# Nanobody mutations against the UPF0235 protein Lisr_2582

An arginine projecting from a helix marked the binding site on Lisr_2582, a UPF0235 protein from Legionellales. The site also included helical hydrophobic residues and a short strand. All structures and changes in binding came from computation, not experiment.

Target sequence: MSSQADNDWYKILTDGIELFLYIKPGSKKNEIIGLHAGKLKIKVNSPPQEGKANKVLIKFLSSKCNIPRSRFILRKGENSRIKTLFIHCEPRQIFSALKKDLLNL

Starting nanobody (VHH), numbered sequentially: QVQLVESGGGLVQAGGTLKLSCAASGSLGSNYRLAWYRQAPGKQRELVASILSESNTAYADSVKGRFTISKDNAENTLYLRMNSLKPEDTAVYYCKAEDLFGSPEDDYWGQGTQVTVSS

Structure prediction before any mutation:
Amino acid sequence: MSSQADNDWYKILTDGIELFLYIKPGSKKNEIIGLHAGKLKIKVNSPPQEGKANKVLIKFLSSKCNIPRSRFILRKGENSRIKTLFIHCEPRQIFSALKKDLLNL
Amino acid sequence: QVQLVESGGGLVQAGGTLKLSCAASGSLGSNYRLAWYRQAPGKQRELVASILSESNTAYADSVKGRFTISKDNAENTLYLRMNSLKPEDTAVYYCKAEDLFGSPEDDYWGQGTQVTVSS
């Protein structure tokens, strides 16, 4: 088993969880792909232009984890493929929702 | 099934130090978040500190800089070192083991250990 438990792609906080993401826009569908340089790689089905990938990303994760979009805060990487996304949630909500995606890593 | 047993509580004067231990009866997987909670009389149980790994720890603001959470995976033991104790730290302290991929009803809780800080 690789060092997934060493939290390269996430940081658990008292009021939520930070995710460290590598985003690939311009995909045909939204999909969690795996790890890339210690970050969770996500393809997003977004037009290639500014800001739209962020909205698609948050909508995708919000729906997948059943967490309202208002709980998502993009802390770093607004115009970058590398993003830090904070989510006001119990960390279990993320891991339970992504269990099958993470087992394919 | 894993059982959690706390120890190390007691009566201590303000400014003092205590080290709490939480022994697990078996090995816990890497998906488990371990935590210390406390409950003072008449108050809600609150998270004190949590640990998933040495690089993934969190602390309540009220204890930051004074308390240190750690674990020893070889001994299946969770620790809380409490320095500069204050009367406000008086509470029953509980350890918790939470499978991040599991359900809340399957979490493990210890029985609690009393910490009393006198002036």

Initially, the binder's CDR2 lay along target Tyr10 to Leu13, while CDR3 engaged target Arg92, Phe95, Lys99 and Leu102. Each design was made from, and compared with, the best so far, called the baseline.

## S30Y + N56F + Y59F

Predicted affinity for S30Y + N56F + Y59F showed a large decline from the baseline. No reliable pose emerged. Binder Ser30 and Tyr59 had only grazed the target, whereas Asn56 had packed against target Lys11 and hydrogen-bonded to the Ile12 backbone. Phenylalanine cannot make that bond, a plausible but unisolated cause.

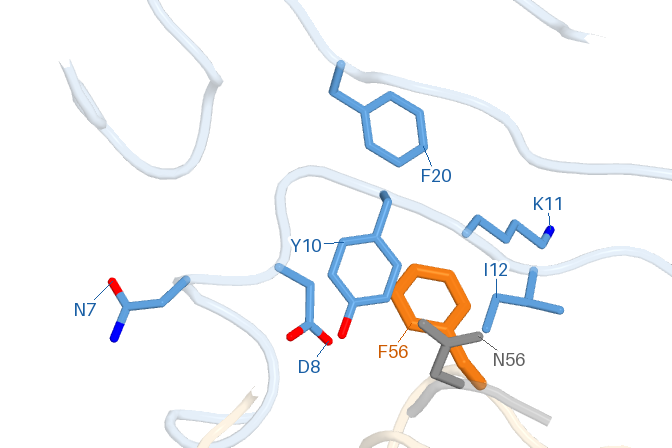
N56F near target Tyr10, Lys11 and Ile12, with the old side chain gray, the new one orange and target residues blue. These views use one predicted model apiece and draw its polar contacts as dashes; the text goes by what most predictions agree on, which may be fewer bonds.

## L52V

The L52V variant was expected to bind much more tightly than the baseline, and replaced it. In CDR2, Leu52 had contacted target Tyr10 and Ile12; valine contacted Asn7 and Tyr10. Binder Leu100 gained packing against target Ile12, suggesting that the shorter side chain let CDR3 settle closer.

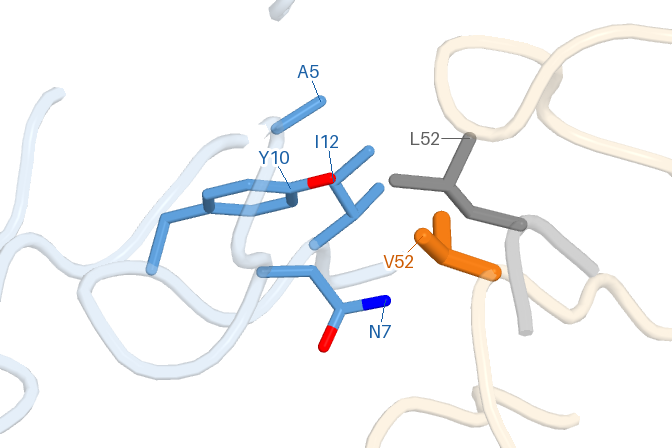
L52V with target Asn7, Tyr10 and Ile12.

## V52L + F101I + P104Q

The V52L + F101I + P104Q variant was modelled as a far weaker binder. Its placement was uncertain. Besides restoring the less favored leucine, it removed the CDR3 rings that had rested on target Phe95, Lys99 and Leu102 (binder Phe101) and on Arg92 (binder Pro104). Their contributions could not be separated.

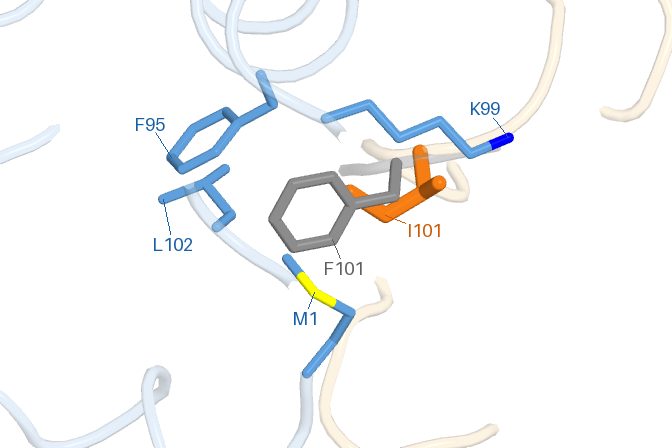
F101I with target Phe95, Lys99 and Leu102.

## S55D + Y59H + E98S

Computed affinity for S55D + Y59H + E98S improved, and all three mutations joined the baseline. Binder positions 55 and 59 still only brushed target Lys11 and Thr14. In CDR3, Ser98 gave up the packing and salt bridge that glutamate had made with target Arg92. The contacts did not explain the gain, but that salt bridge appeared dispensable.

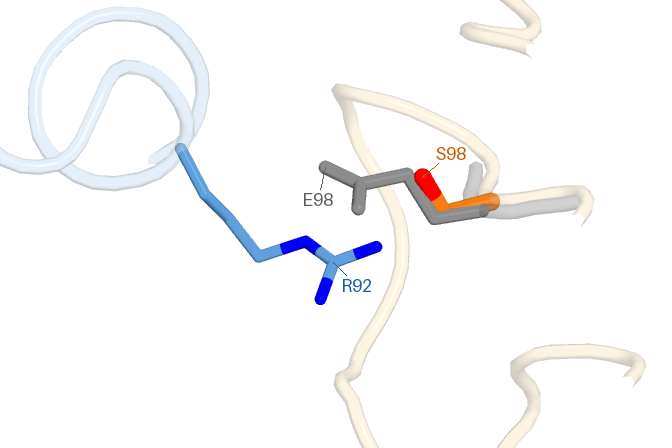
E98S beside target Arg92.

## V52P

The V52P variant was predicted to bind much less tightly. It had no dependable pose. Valine had packed against target Asn7 and Tyr10; proline, though similar in size, restricts the backbone and lacks an amide hydrogen, and may have distorted CDR2.

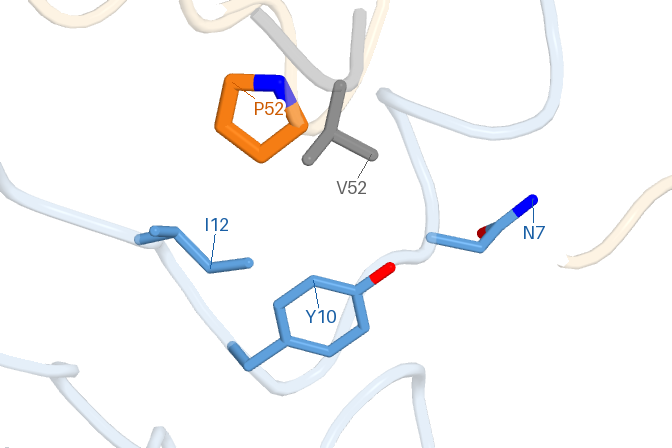
V52P with target Asn7, Tyr10 and Ile12.

## N56V

The N56V variant was computed to be a far weaker binder. It could not be placed reliably. In the baseline, binder Asn56 hydrogen-bonded to the backbone of both target Tyr10 and Ile12. Valine kept roughly the size but lost the amide, suggesting that polar pairing with the strand mattered.

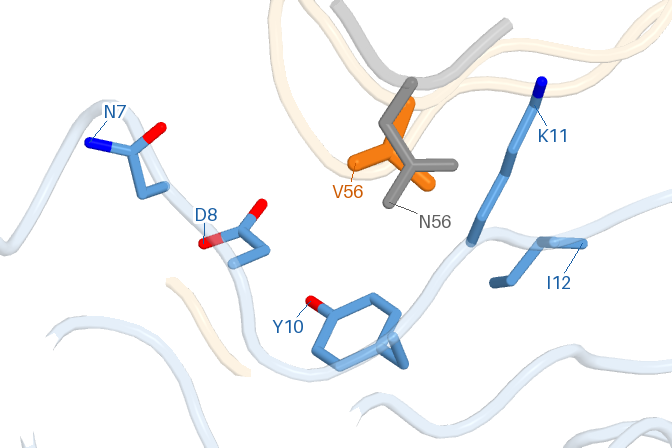
N56V with target Tyr10, Lys11 and Ile12.

## F101L

Predicted affinity for F101L declined. Binder Phe101 had spanned target Phe95, Lys99, Leu102 and Leu103. Leucine retained the Phe95 packing and a backbone hydrogen bond to Lys99 but lost the rest, apparently being too small to cover this largely hydrophobic surface.

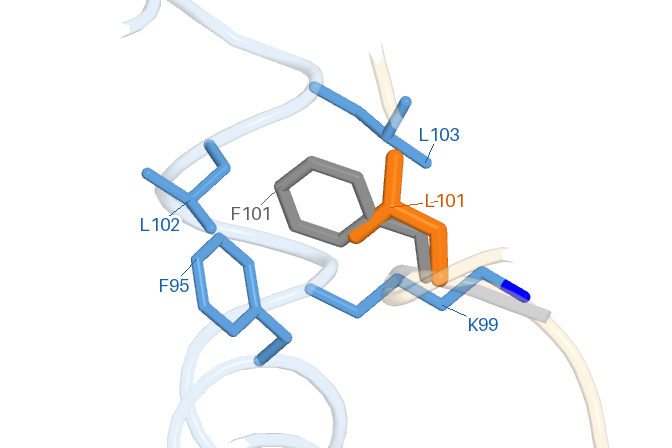
F101L with target Phe95, Lys99, Leu102 and Leu103.

## S50A + F101T + S103I

The S50A + F101T + S103I variant was expected to bind far less tightly. Its pose was unresolved. Binder Ser50 and Ser103 had made only marginal contact with target Ile12 and Arg92, respectively. Exchanging the broad Phe101 ring for a small polar threonine was the likeliest cause, although it was not tested alone.

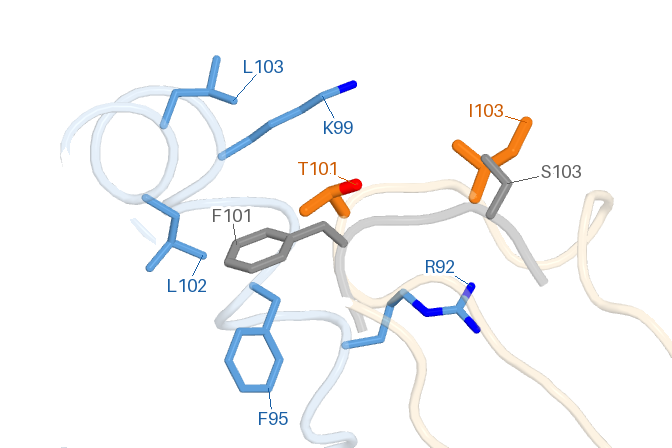
F101T + S103I with target Arg92, Phe95, Lys99 and Leu102.

## N56Y

The N56Y variant was modelled as a much weaker binder. No trustworthy complex resulted. Tyrosine can hydrogen-bond, but its hydroxyl lies beyond a bulky ring and probably could not meet the target backbone where the asparagine had.

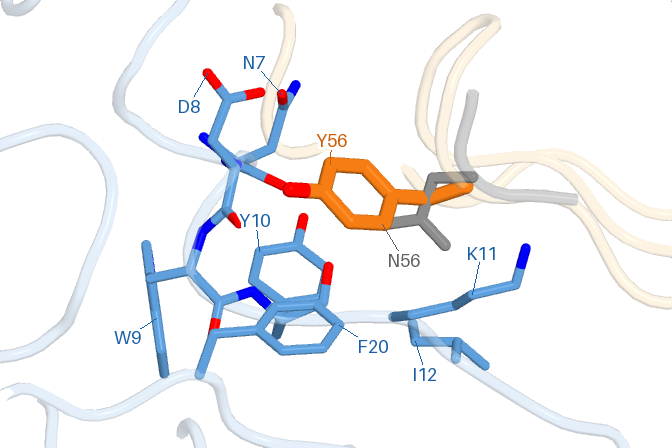
N56Y, laid onto the earlier design's pose, with target Tyr10, Lys11 and Ile12.

## L100R

Computed affinity for L100R fell sharply. The binder's position became uncertain. Its Leu100 had bridged target Tyr10 and Ile12 on the strand and Phe95 on a helix, a hydrophobic pocket probably ill suited to a long, charged side chain.

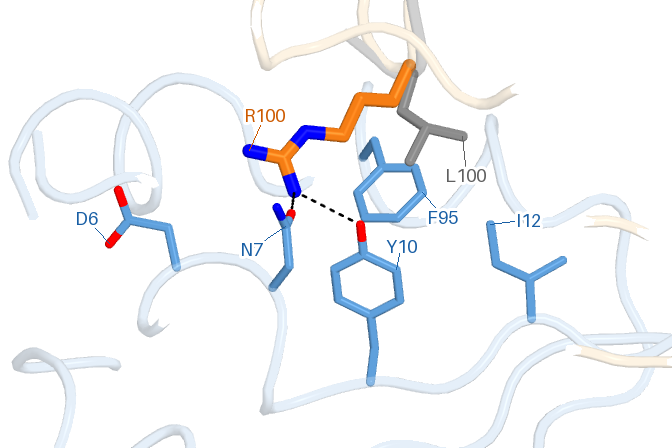
L100R with target Tyr10, Ile12 and Phe95.

## N56M + T57V + D99Y

The N56M + T57V + D99Y variant was predicted to bind far less tightly. No pose could be assigned with confidence. Binder Thr57 had skimmed the strand, and Asp99 had formed a backbone hydrogen bond with target Arg92. Losing the Asn56 amide could have sufficed, though the other mutations may have contributed.

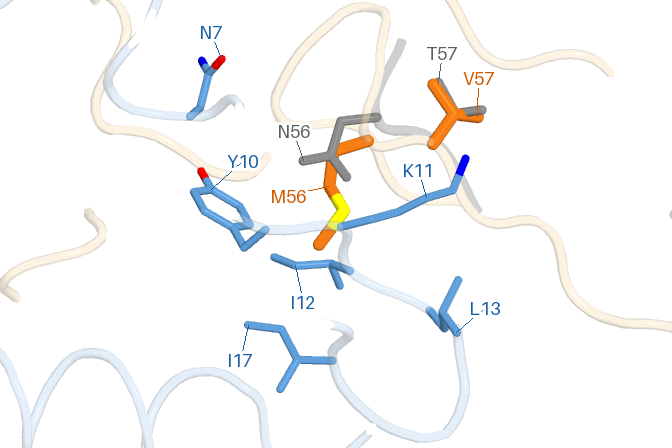
N56M + T57V, laid onto the earlier design's pose, with target Tyr10, Lys11 and Ile12.

## R33S + D99G + L100F

The R33S + D99G + L100F variant was computed to be a much weaker binder. In CDR1, Ser33 only grazed target Ile12, against which arginine had packed. Binder Gly99 lost the bond to target Arg92, and Phe100 kept target Phe95 but not Tyr10 or Ile12. Binder Phe101 also lost its hydrogen bond to target Lys99. The losses were too dispersed to attribute to one mutation.

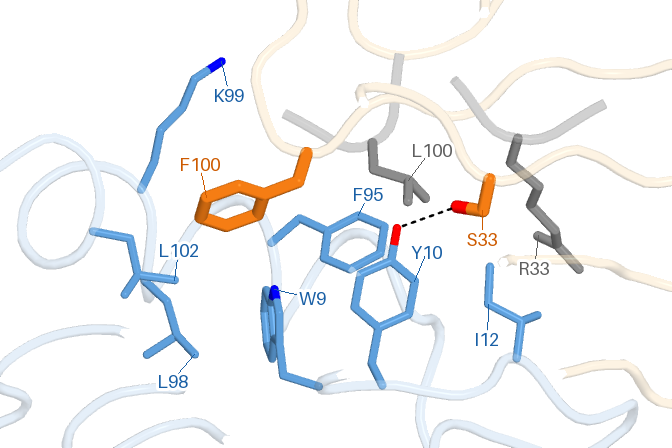
L100F + R33S with target Tyr10, Ile12 and Phe95.

## S50I + L100E + G102A

Predicted affinity for S50I + L100E + G102A dropped steeply. Binder Glu100 packed only against target Phe95, and Ala102 preserved glycine's backbone bond to target Arg92. Binder Ile50 and Val52 gained packing on target Ile12, and Thr57 a backbone bond to target Lys11. These gains were probably outweighed by charge at the hydrophobic pocket and by binder Arg33 approaching the like-charged target Arg92.

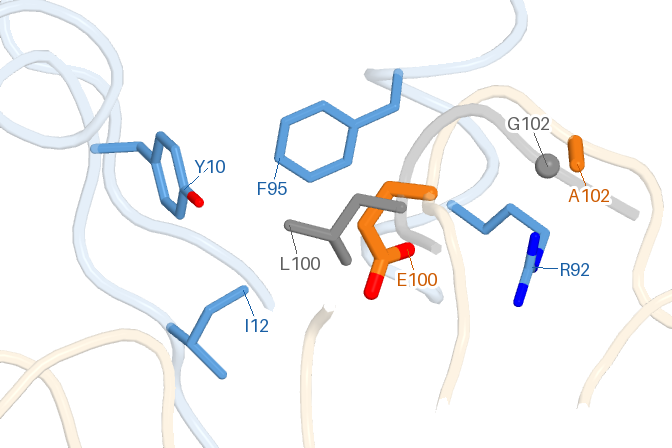
L100E + G102A with target Tyr10, Ile12, Arg92 and Phe95.

## L28I + R33I + D55S

The L28I + R33I + D55S variant was expected to bind less tightly. Binder position 28 stayed clear of the target, Ile33 packed on target Ile12 as arginine had, and Ser55 brushed target Gln4 as well as Lys11. Elsewhere, binder Leu47 lost target Thr14, and Phe101 lost its bond to target Lys99, hinting at a shifted pose that no single mutation clearly explained.

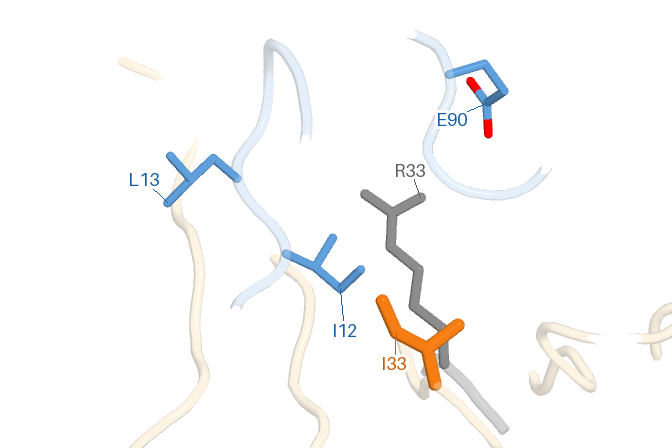
R33I with target Ile12, Leu13 and Glu90.

## N56R

The N56R variant was modelled as a far weaker binder. It lacked a credible pose. Arginine donates hydrogen bonds but cannot accept them as the asparagine amide can, and it was probably too long to pair with the backbone of target Tyr10 and Ile12.

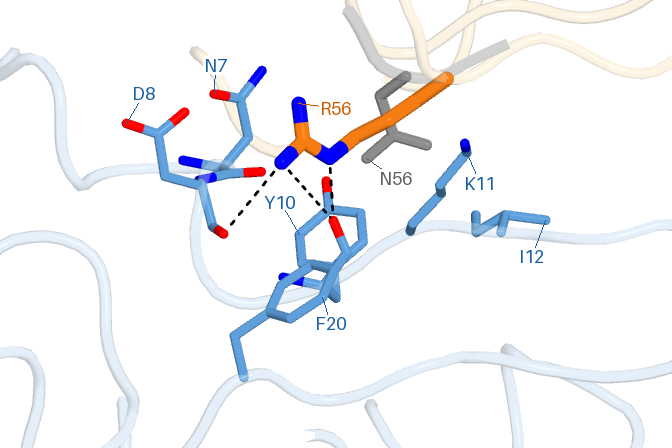
N56R with target Tyr10, Lys11 and Ile12.

## G102D

Computed affinity for G102D showed a large decline. The backbone bond to target Arg92 persisted, while framework Leu47 lost its packing on target Thr14. These contacts hardly accounted for the size of the effect; CDR3 may have needed glycine's small size or flexibility.

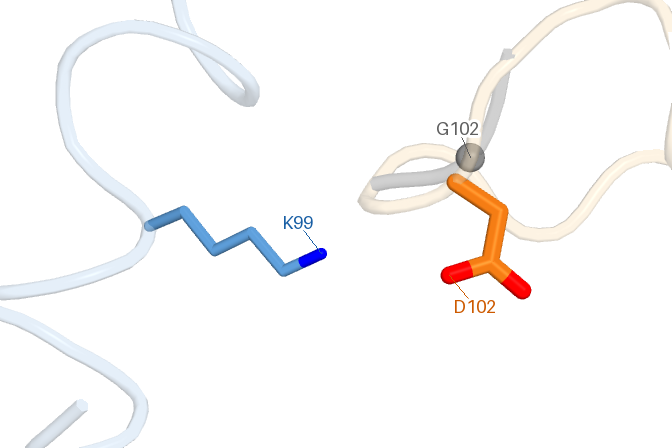
G102D near target Lys99.

## Final design and target preferences

The best design carried L52V + S55D + Y59H + E98S. It had a confidently modelled interface and was predicted to bind far more tightly than the starting nanobody.

Final sequence: QVQLVESGGGLVQAGGTLKLSCAASGSLGSNYRLAWYRQAPGKQRELVASIVSEDNTAHADSVKGRFTISKDNAENTLYLRMNSLKPEDTAVYYCKASDLFGSPEDDYWGQGTQVTVSS

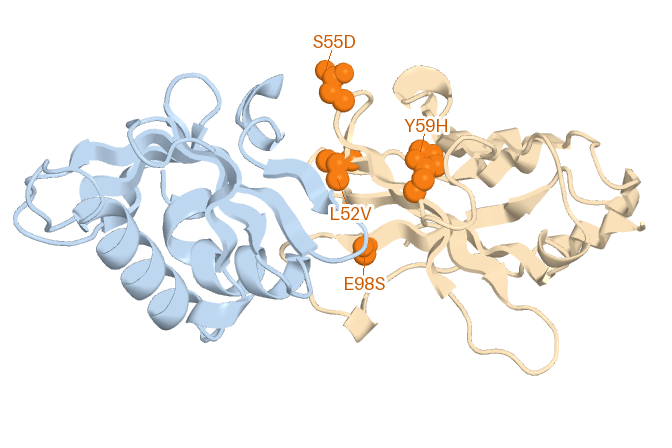
The final complex, with the target pale blue, the binder pale orange and side chains that differ from the start as orange spheres.

Along the target strand, the predictions favored a compact valine at binder position 52, against target Asn7 and Tyr10, and asparagine at 56, paired with the backbone of target Tyr10 and Ile12. In CDR3, they favored leucine at 100, between target Tyr10, Ile12 and Phe95, and a broad aromatic ring at 101, across target Phe95, Lys99, Leu102 and Leu103. Target Arg92 was held by backbone bonds from binder Asp99 and Gly102, packing from Pro104 and a salt bridge from Asp107, with no apparent need for an acid at 98. The predictions argued against proline or leucine at binder position 52, any tested replacement of Asn56, charge at 100, smaller side chains at 101 and aspartate at 102.